User: A phenylalanine on a strand of my target, a DUF4912 domain-containing protein from Eubacteriales, lies beneath an 87-residue minibinder.

Target: MDHQHIPVPLPPDYHENALFLLVQSPRVLYVYWELSPGLKDLLEKKEKVQIRLNIEGRGPFYTTEFNMSQKSFYFSDVEPGLTYNCEIGIISHDNLFYPLLRSNSVSTPLDRPADGRTLAEAPPDNLPSSSSWGLPKDDK

Starting binder: MSEAEKLMKRFQELQQTLDFGGDKSEEEKIEQVEETLEELEGLAKDFERLGMRREARRARRYIRAVRRFLDAMLEVRRRRREEERRR

Modelled complex:
Amino acid sequence: MDHQHIPVPLPPDYHENALFLLVQSPRVLYVYWELSPGLKDLLEKKEKVQIRLNIEGRGPFYTTEFNMSQKSFYFSDVEPGLTYNCEIGIISHDNLFYPLLRSNSVSTPLDRPADGRTLAEAPPDNLPSSSSWGLPKDDK
Amino acid sequence: MSEAEKLMKRFQELQQTLDFGGDKSEEEKIEQVEETLEELEGLAKDFERLGMRREARRARRYIRAVRRFLDAMLEVRRRRREEERRR
């Protein structure tokens, strides 16, 4: 149990938080979150809040600054055939990552097409990709 | 098994149906997501009927996640179909 290493107390509404990870394609994952008011207040007081995509059994694959003003994010260019989970957490004064919220686990399929099938229905370059890395497309 | 336990088990099962295992087409994925959303809506109503408010709220959060996921899939399909008509 690693809850003893969390450097701050969790808010009373912690159980109202959600972090869901789904597979869109062999190389694209979708993450969605809803944060409780208590967790939002806690995170707003921290200087470094991160969202991390982890490969289970290997460790962090991709880490970026968490943008709490959005509800979802796409991880593009992930490796097929692996199992992932996602975490939102803080970097404390000890420069260590402390996860506060963890998603379900998902497994990406292999991206090798079966014989006799075409890729015309969903080629990788038609998917929402790096432009959806939490950056809004409008002028905000 | 109690009705509450059956509902919680079913919620877990429905979450697992959206872990696409590899060879489904875009249309098969969309249909599966749509079918899962229908079942999730019924499940959330069943949780509410039984007074299981926390479980109902979690189910409805998941419904919102999946609906946004479906909207993105449909938008990608719409853009692809529009490009094909212009050729």

What surrounds it?

Model: That is the target's Phe20, on a sheet with Leu22, Tyr30 and Tyr32, near the acidic Glu16 and Glu34. Every structure and effect here is a computed prediction, with nothing measured. Each binder mutant is built on and compared with the incumbent, the best design so far.

User: Evaluate R58L with R64E. In the binder's third helix, Arg58 rests on target Phe20 and Arg64 salt-bridges target Glu34.

Model: This mutant probably falls far below the starting design. Leu58 still reaches the phenylalanine, but Glu64 trades the bridge for contact with target Tyr32, and the binder shifts. Like charges may be repelling.

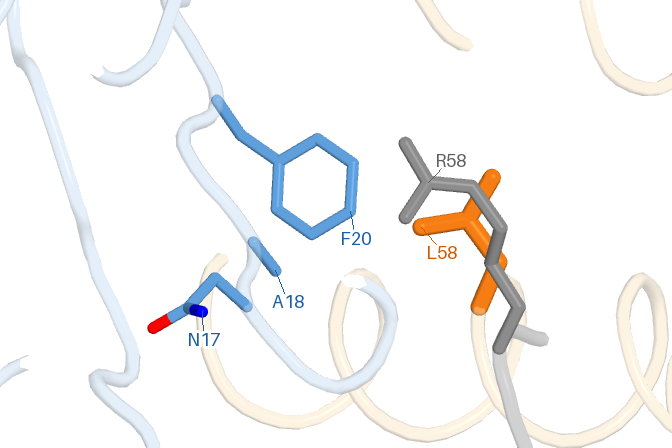
R58L near target Asn17, Ala18 and Phe20, with the old side chain gray, the new one orange and target residues blue. Throughout, dashed lines are the polar contacts of just the one model drawn; the description keeps to bonds found in a majority of the models.

User: Do R54Y and A65P weaken binding? Arg54 touches target His15; Ala65 sits against target Tyr32, its backbone hydrogen-bonding to Tyr30.

Model: Yes, predicted binding is far weaker, with no reliable placement of the binder. Proline lacks a backbone NH and may distort the third helix, though the tyrosine could contribute.

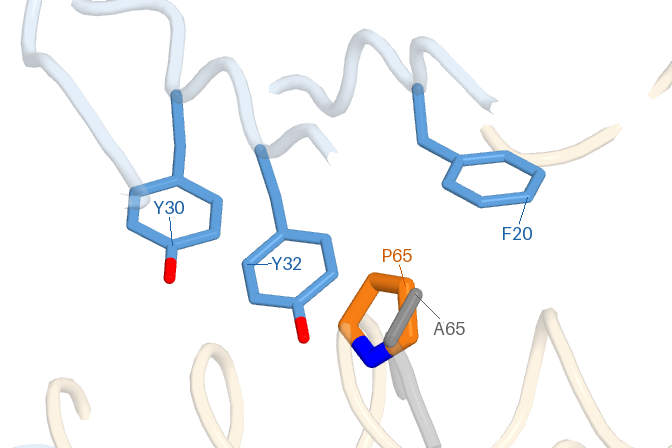
A65P beside target Phe20, Tyr30 and Tyr32.

User: What affinity change is expected from L18I and Y62E? Leu18, in the first helix, touches target Leu22; Tyr62, in the third, touches target Phe20.

Model: A large predicted decrease, and no trustworthy bound structure. Replacing a ring with a carboxylate beside a hydrophobic patch is plausibly costly.

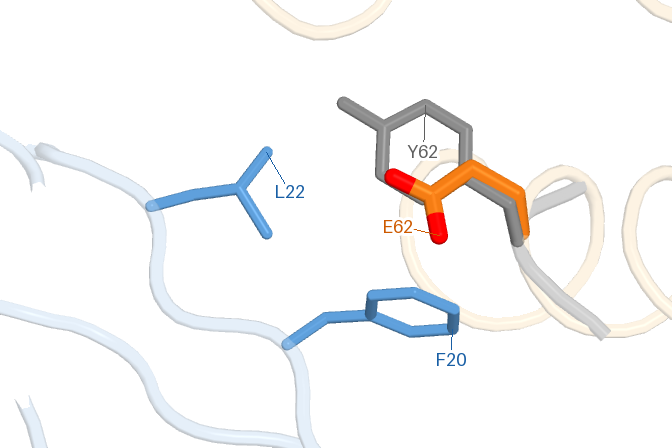
Y62E overlaid on the earlier pose, with target Phe20 and Leu22.

User: Up, down or flat for R61F with A65N? Arg61 bonds to target Glu16 through both charge and backbone, and touches Ala18, Phe20 and Glu34. Ala65 faces the target's two tyrosines.

Model: Predicted to be sharply down, with the docking uncertain. Phenylalanine cannot make arginine's polar bonds, and asparagine may crowd the sheet.

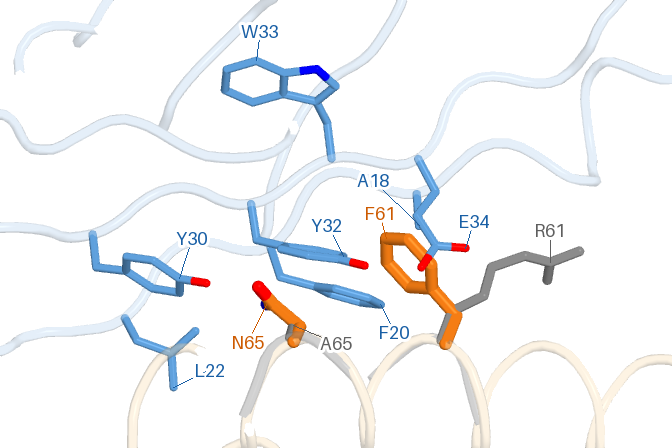
R61F and A65N overlaid on the earlier pose, near target Phe20, Tyr30, Tyr32 and Glu34.

User: Is binding tighter or looser with D23L and R68P? Asp23, in a loop, has no stable contact. Arg68, in the third helix, touches target Tyr32 and hydrogen-bonds to Ser72.

Model: Tighter, by prediction, making this the incumbent. Leu23 meets target Arg112, while Pro68 only grazes Tyr30. The binder repositions, and its Asp19 gains a hydrogen bond to target Asn104, packing with Val106 and backbone pairing with Ser107. This added foothold may explain the gain, but neither mutation can be credited alone.

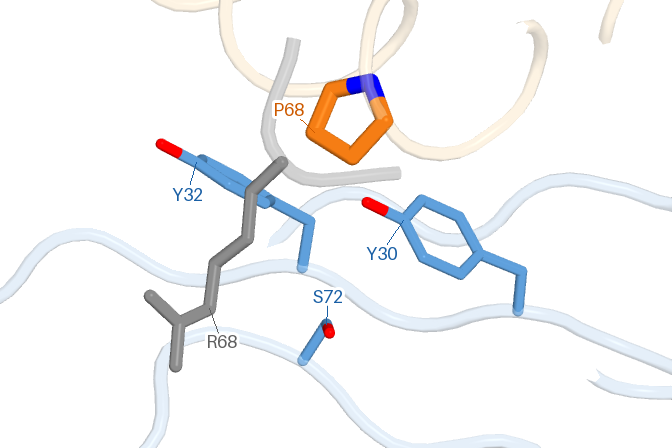
R68P near target Tyr30, Tyr32 and Ser72.

User: How do K29G and P68D compare? Lys29, in the second helix, now hydrogen-bonds to target Val23's backbone; Pro68 skims target Tyr30.

Model: They probably underperform badly. Asp68 gains a hydrogen bond to target Tyr30, packing with Tyr32 and a salt bridge to Lys71. However, Gly29 holds nothing, the binder moves, and its Asp19 loses all three contacts. The local gains apparently cannot repay those losses.

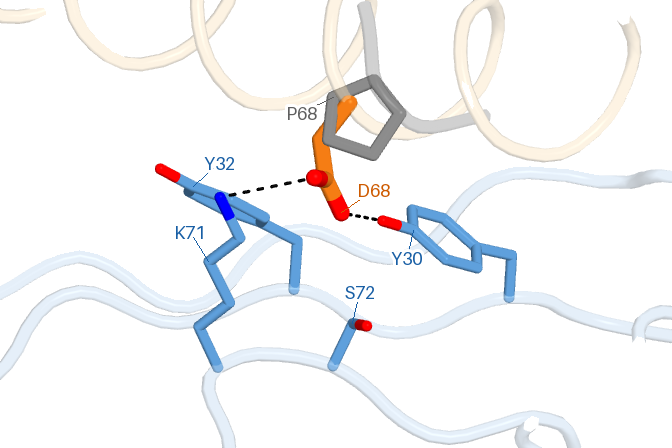
P68D among target Tyr30, Tyr32, Lys71 and Ser72.

User: Do K24V and A65I make a weaker binder? The loop's Lys24 has no lasting contact; Ala65 nestles against target Phe20, Tyr30 and Tyr32.

Model: Yes, much weaker in the prediction, which finds no dependable pose. Branched isoleucine is probably too bulky where the helix lies so near the sheet.

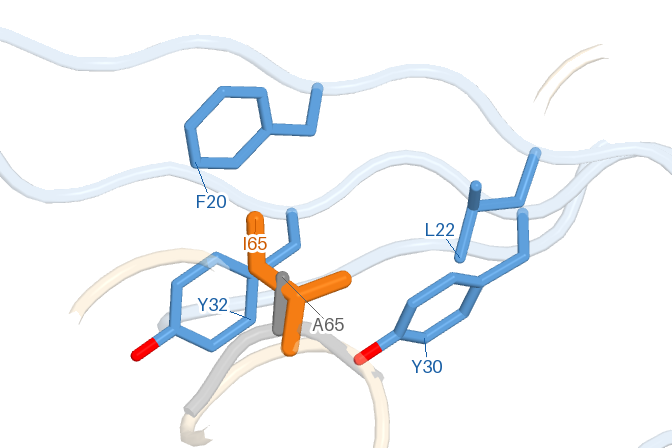
A65I overlaid on the earlier pose, with target Phe20, Leu22, Tyr30 and Tyr32.

User: What should I expect from R64N and F69V? Arg64 pairs with target Glu34; Phe69, further along that helix, spans target Leu22, Val23, Gln24 and Tyr30.

Model: A steep drop in predicted affinity. Asn64 hydrogen-bonds to target Glu34 and touches Tyr32, but Val69 reaches only Tyr30. The binder shifts and its Asp19 lets go. Valine likely underfills the ring's space, and asparagine offers no charge.

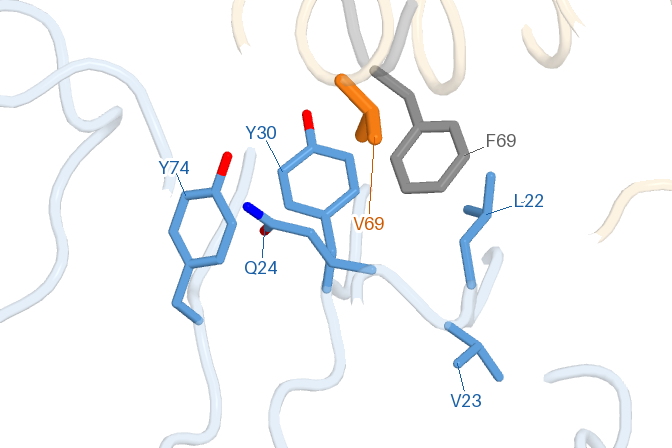
F69V near target Leu22, Val23, Gln24 and Tyr30.

User: Which way does binding go with D19N and G21Y? Asp19 holds target Asn104, Val106 and Ser107; the loop's Gly21 also pairs with that serine's backbone.

Model: Up, as modelled, and both mutations carry forward. Asn19 keeps the same contacts, while Tyr21 exchanges the backbone bond for packing on target Val23. A neutral amide may be easier to bury, or the ring may help; this pair cannot distinguish the two.

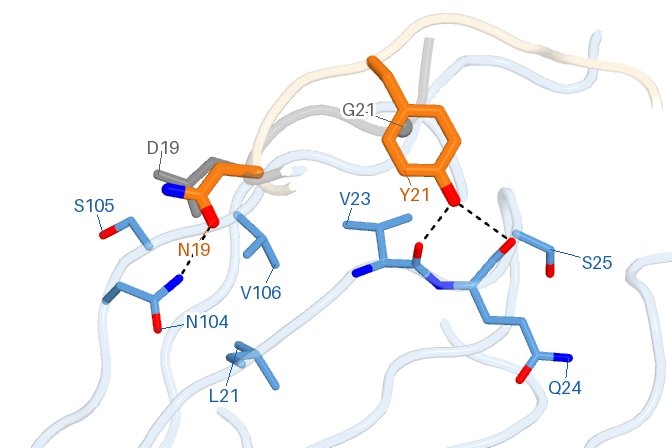
D19N and G21Y near target Val23, Asn104, Ser105 and Val106.

User: Tighter or looser with Y21A and K45R? Tyr21 leans on target Val23; Lys45, in the second helix, has no steady partner.

Model: Predicted tighter, giving a new incumbent. Ala21 brushes target Ser107 and Pro109, and Arg45 stays unengaged. Binder Arg58 leaves the target's phenylalanine, but binder Phe20, Ser25 and Glu26 gain contacts with target Ser105, Arg117 and Thr118, respectively. A smaller residue may let the loop settle closer.

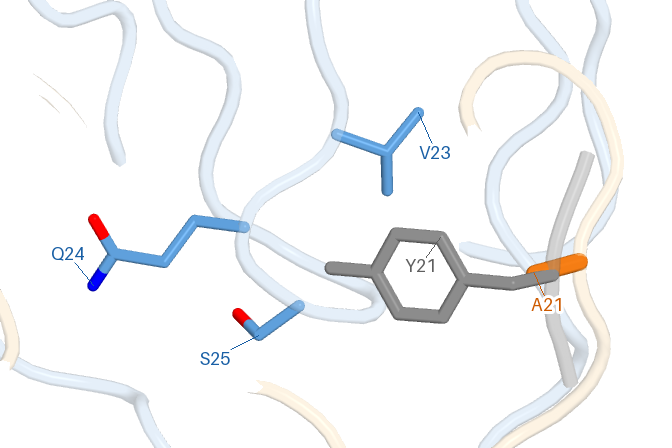
Y21A near target Val23, Gln24 and Ser25.

User: Assess K29V with Y62M. Lys29 bonds to target Val23's backbone and touches Gln24; Tyr62 covers target Phe20 and Leu22.

Model: The pair probably trails far behind. Val29 loses both contacts, Met62 keeps only the phenylalanine, and binder Phe20 leaves target Ser105 and Val106. Like glycine, valine lacks the reach and amine that position 29 seems to need.

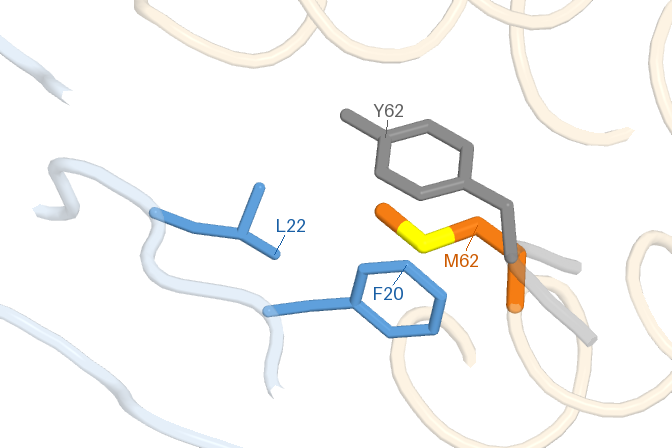
Y62M beside target Phe20 and Leu22.

User: Do G22H and R79M weaken it? The loop's Gly22 grazes target Pro109; Arg79, late in the third helix, salt-bridges target Asp125.

Model: Yes, predicted binding is weaker, though less drastically. His22 still only grazes the proline, Met79 has no partner, and binder Phe20 and Glu26 lose some packing. The missing charge pair or a less flexible loop could be responsible.

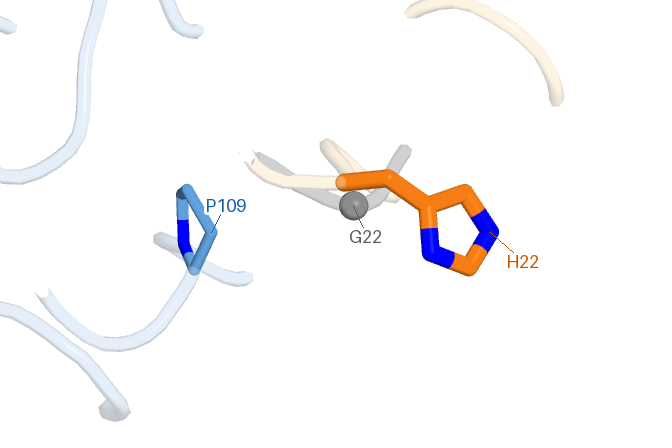
G22H beside target Pro109.

User: What is the expected effect of R61H and A65L? Arg61 engages target Glu16 and Phe20; Ala65 remains against the target's aromatic cluster.

Model: A large loss of predicted affinity, with no convincing complex. Every replacement of Ala65 so far ends this way, suggesting a tight space, although each comes with another mutation.

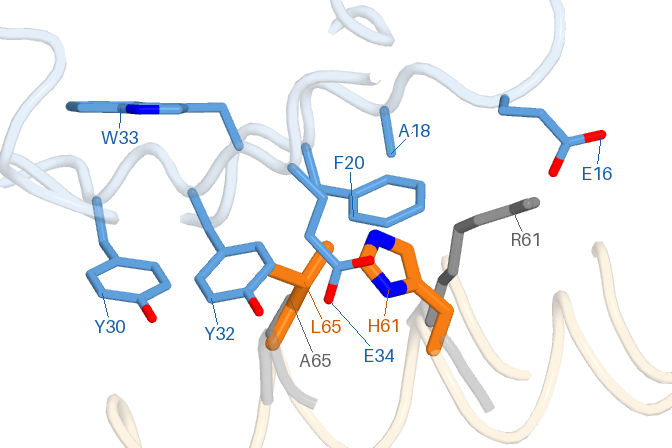
R61H and A65L overlaid on the earlier pose, near target Glu16, Phe20, Tyr30 and Tyr32.

User: Up, down or flat for N19D with A21K? Asn19 grips target Asn104, Val106 and Ser107; Ala21 lightly touches target Ser107 and Pro109.

Model: Far down, the prediction says. Asp19 scarcely reaches target Val106, Lys21 finds no partner, and binder Phe20 loses target Ser105 through Ser107. Aspartate holds this site in an earlier incumbent, so the lysine, or the combination, may be the cause.

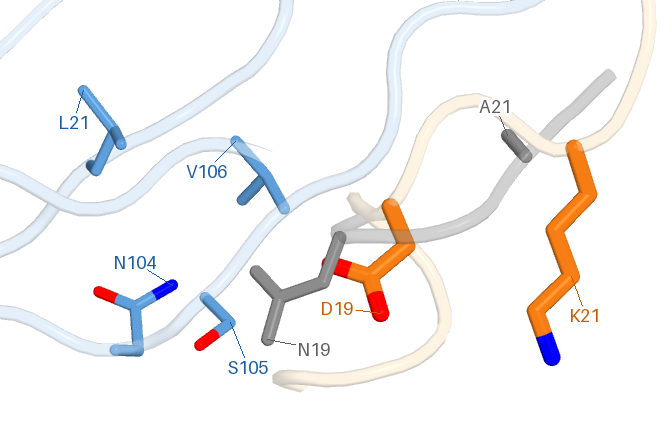
N19D and A21K near target Leu21, Asn104, Ser105 and Val106.

User: Do Y62I and V66I tighten or loosen binding? Tyr62 lies across target Phe20 and Leu22; Val66, one turn along, just reaches that leucine.

Model: They are predicted to loosen it greatly. Ile62 retains only the phenylalanine, Ile66 adds nothing, and the binder shifts, breaking its Asn19 contacts. As with methionine, a residue without the ring seems unable to span both partners.

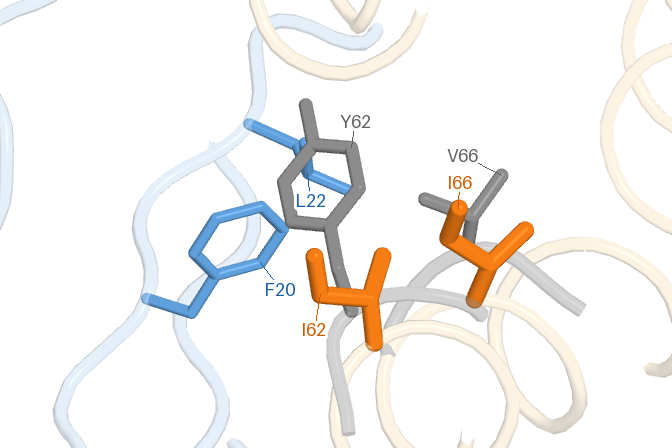
Y62I and V66I beside target Phe20 and Leu22.

User: Evaluate S25R with R61E. The loop's Ser25 touches target Arg117; Arg61 salt-bridges target Glu16 and rests on Phe20.

Model: This probably does far worse, and its placement is unresolved. Each mutation could bring like charges together: arginine by the target's arginine, glutamate by its glutamates.

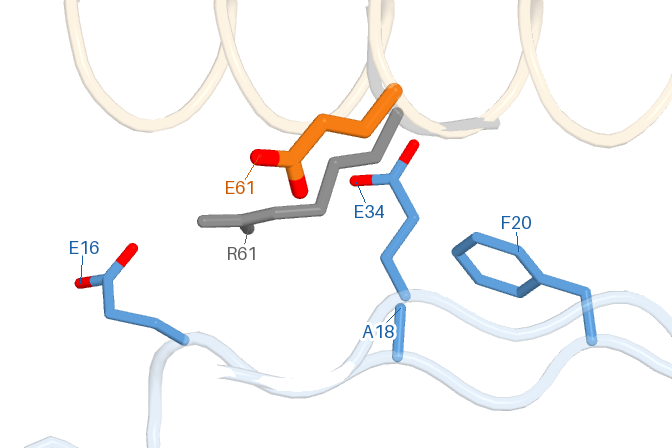
R61E overlaid on the earlier pose, with target Glu16, Ala18, Phe20 and Glu34.

User: Is it weaker with L23N and R61M? Leu23 now packs among target Pro26, Pro109 and Leu119; Arg61 contacts target Glu16 and Phe20.

Model: No, predicted binding is about unchanged, and the incumbent stays. Asn23 hydrogen-bonds to target Leu110's backbone. Met61 lies along target Glu16, Ala18, Phe20 and Glu34, while binder Glu26 loses some packing. The salt bridge thus looks dispensable here, perhaps because methionine mimics arginine's long, flexible stem.

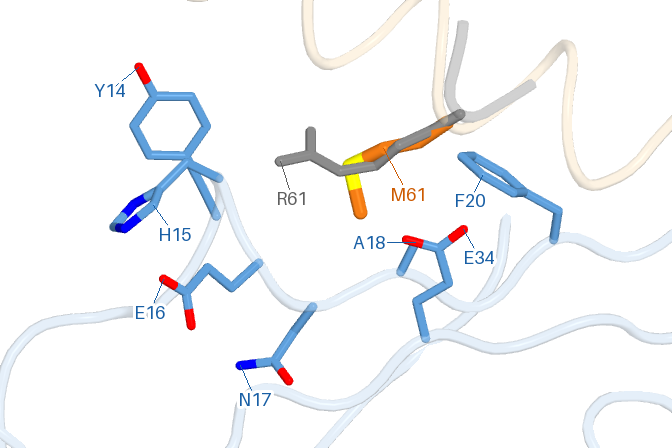
R61M among target Glu16, Ala18, Phe20 and Glu34.

User: What change is expected from R64L and R80N? Arg64 bridges to target Glu34; Arg80, on the same helix, touches target Thr118.

Model: A large predicted decrease. Leu64 makes only glancing contact with target Tyr32 and Glu34, as Asn80 does with Arg117. Binder Arg61 also leaves target Phe20, and binder Met73 leaves Gln24. Acidic, neutral polar and hydrophobic replacements at 64 all accompany large losses, suggesting its positive charge matters.

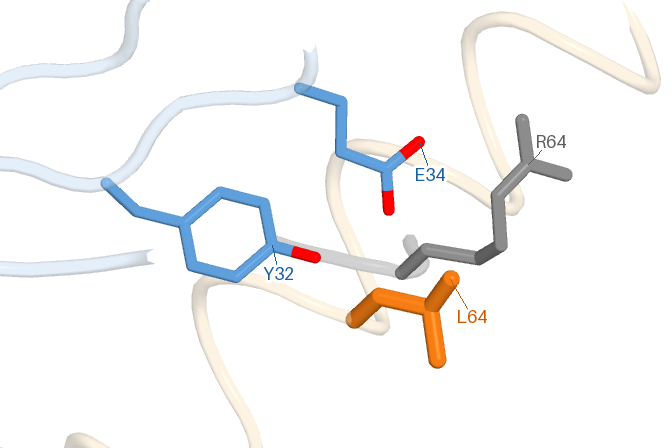
R64L beside target Tyr32 and Glu34.

User: Which design is best overall?

Model: The incumbent carrying D19N, G21A, D23L, K45R and R68P. It is predicted to bind far better than the start, with a confidently modelled interface.

Final binder: MSEAEKLMKRFQELQQTLNFAGLKSEEEKIEQVEETLEELEGLARDFERLGMRREARRARRYIRAVRPFLDAMLEVRRRRREEERRR

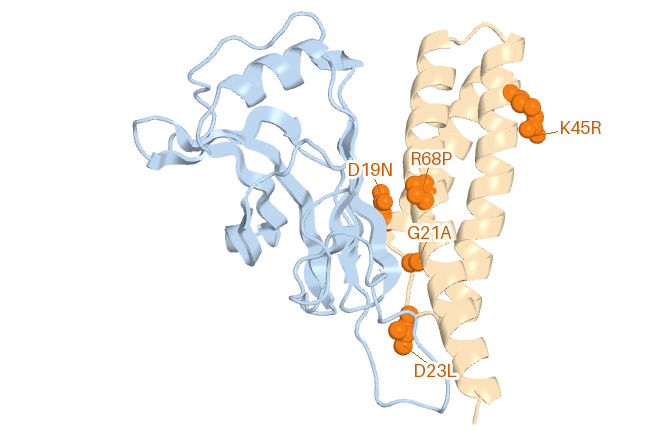
The final complex, target pale blue and binder pale orange, with side chains that differ from the start as orange spheres.

User: What does this target want from a binder?

Model: Paired mutations make single-position lessons tentative, but the predictions favor a helix lying close against the target's Phe20, Leu22, Tyr30 and Tyr32. On the binder, that means a tiny Ala65, aromatic rings at 62 and 69, and a long, flexible residue at 61, either arginine or methionine. They also favor binder Arg64 opposite target Glu34, Lys29 reaching the target's backbone and, less certainly, Arg79 opposite target Asp125.

A second foothold comes from binder Asn19 and Phe20 along target Asn104 to Ser107, with binder Glu26 pairing with target Thr118. The loop between does best with small residues at 21 and 22, while 23 accepts leucine or, alongside Met61, asparagine.

The predictions argue against bulk or proline at binder position 65, acids at 61, 62 or 64, lysine at 21, and shortening 29 or 69.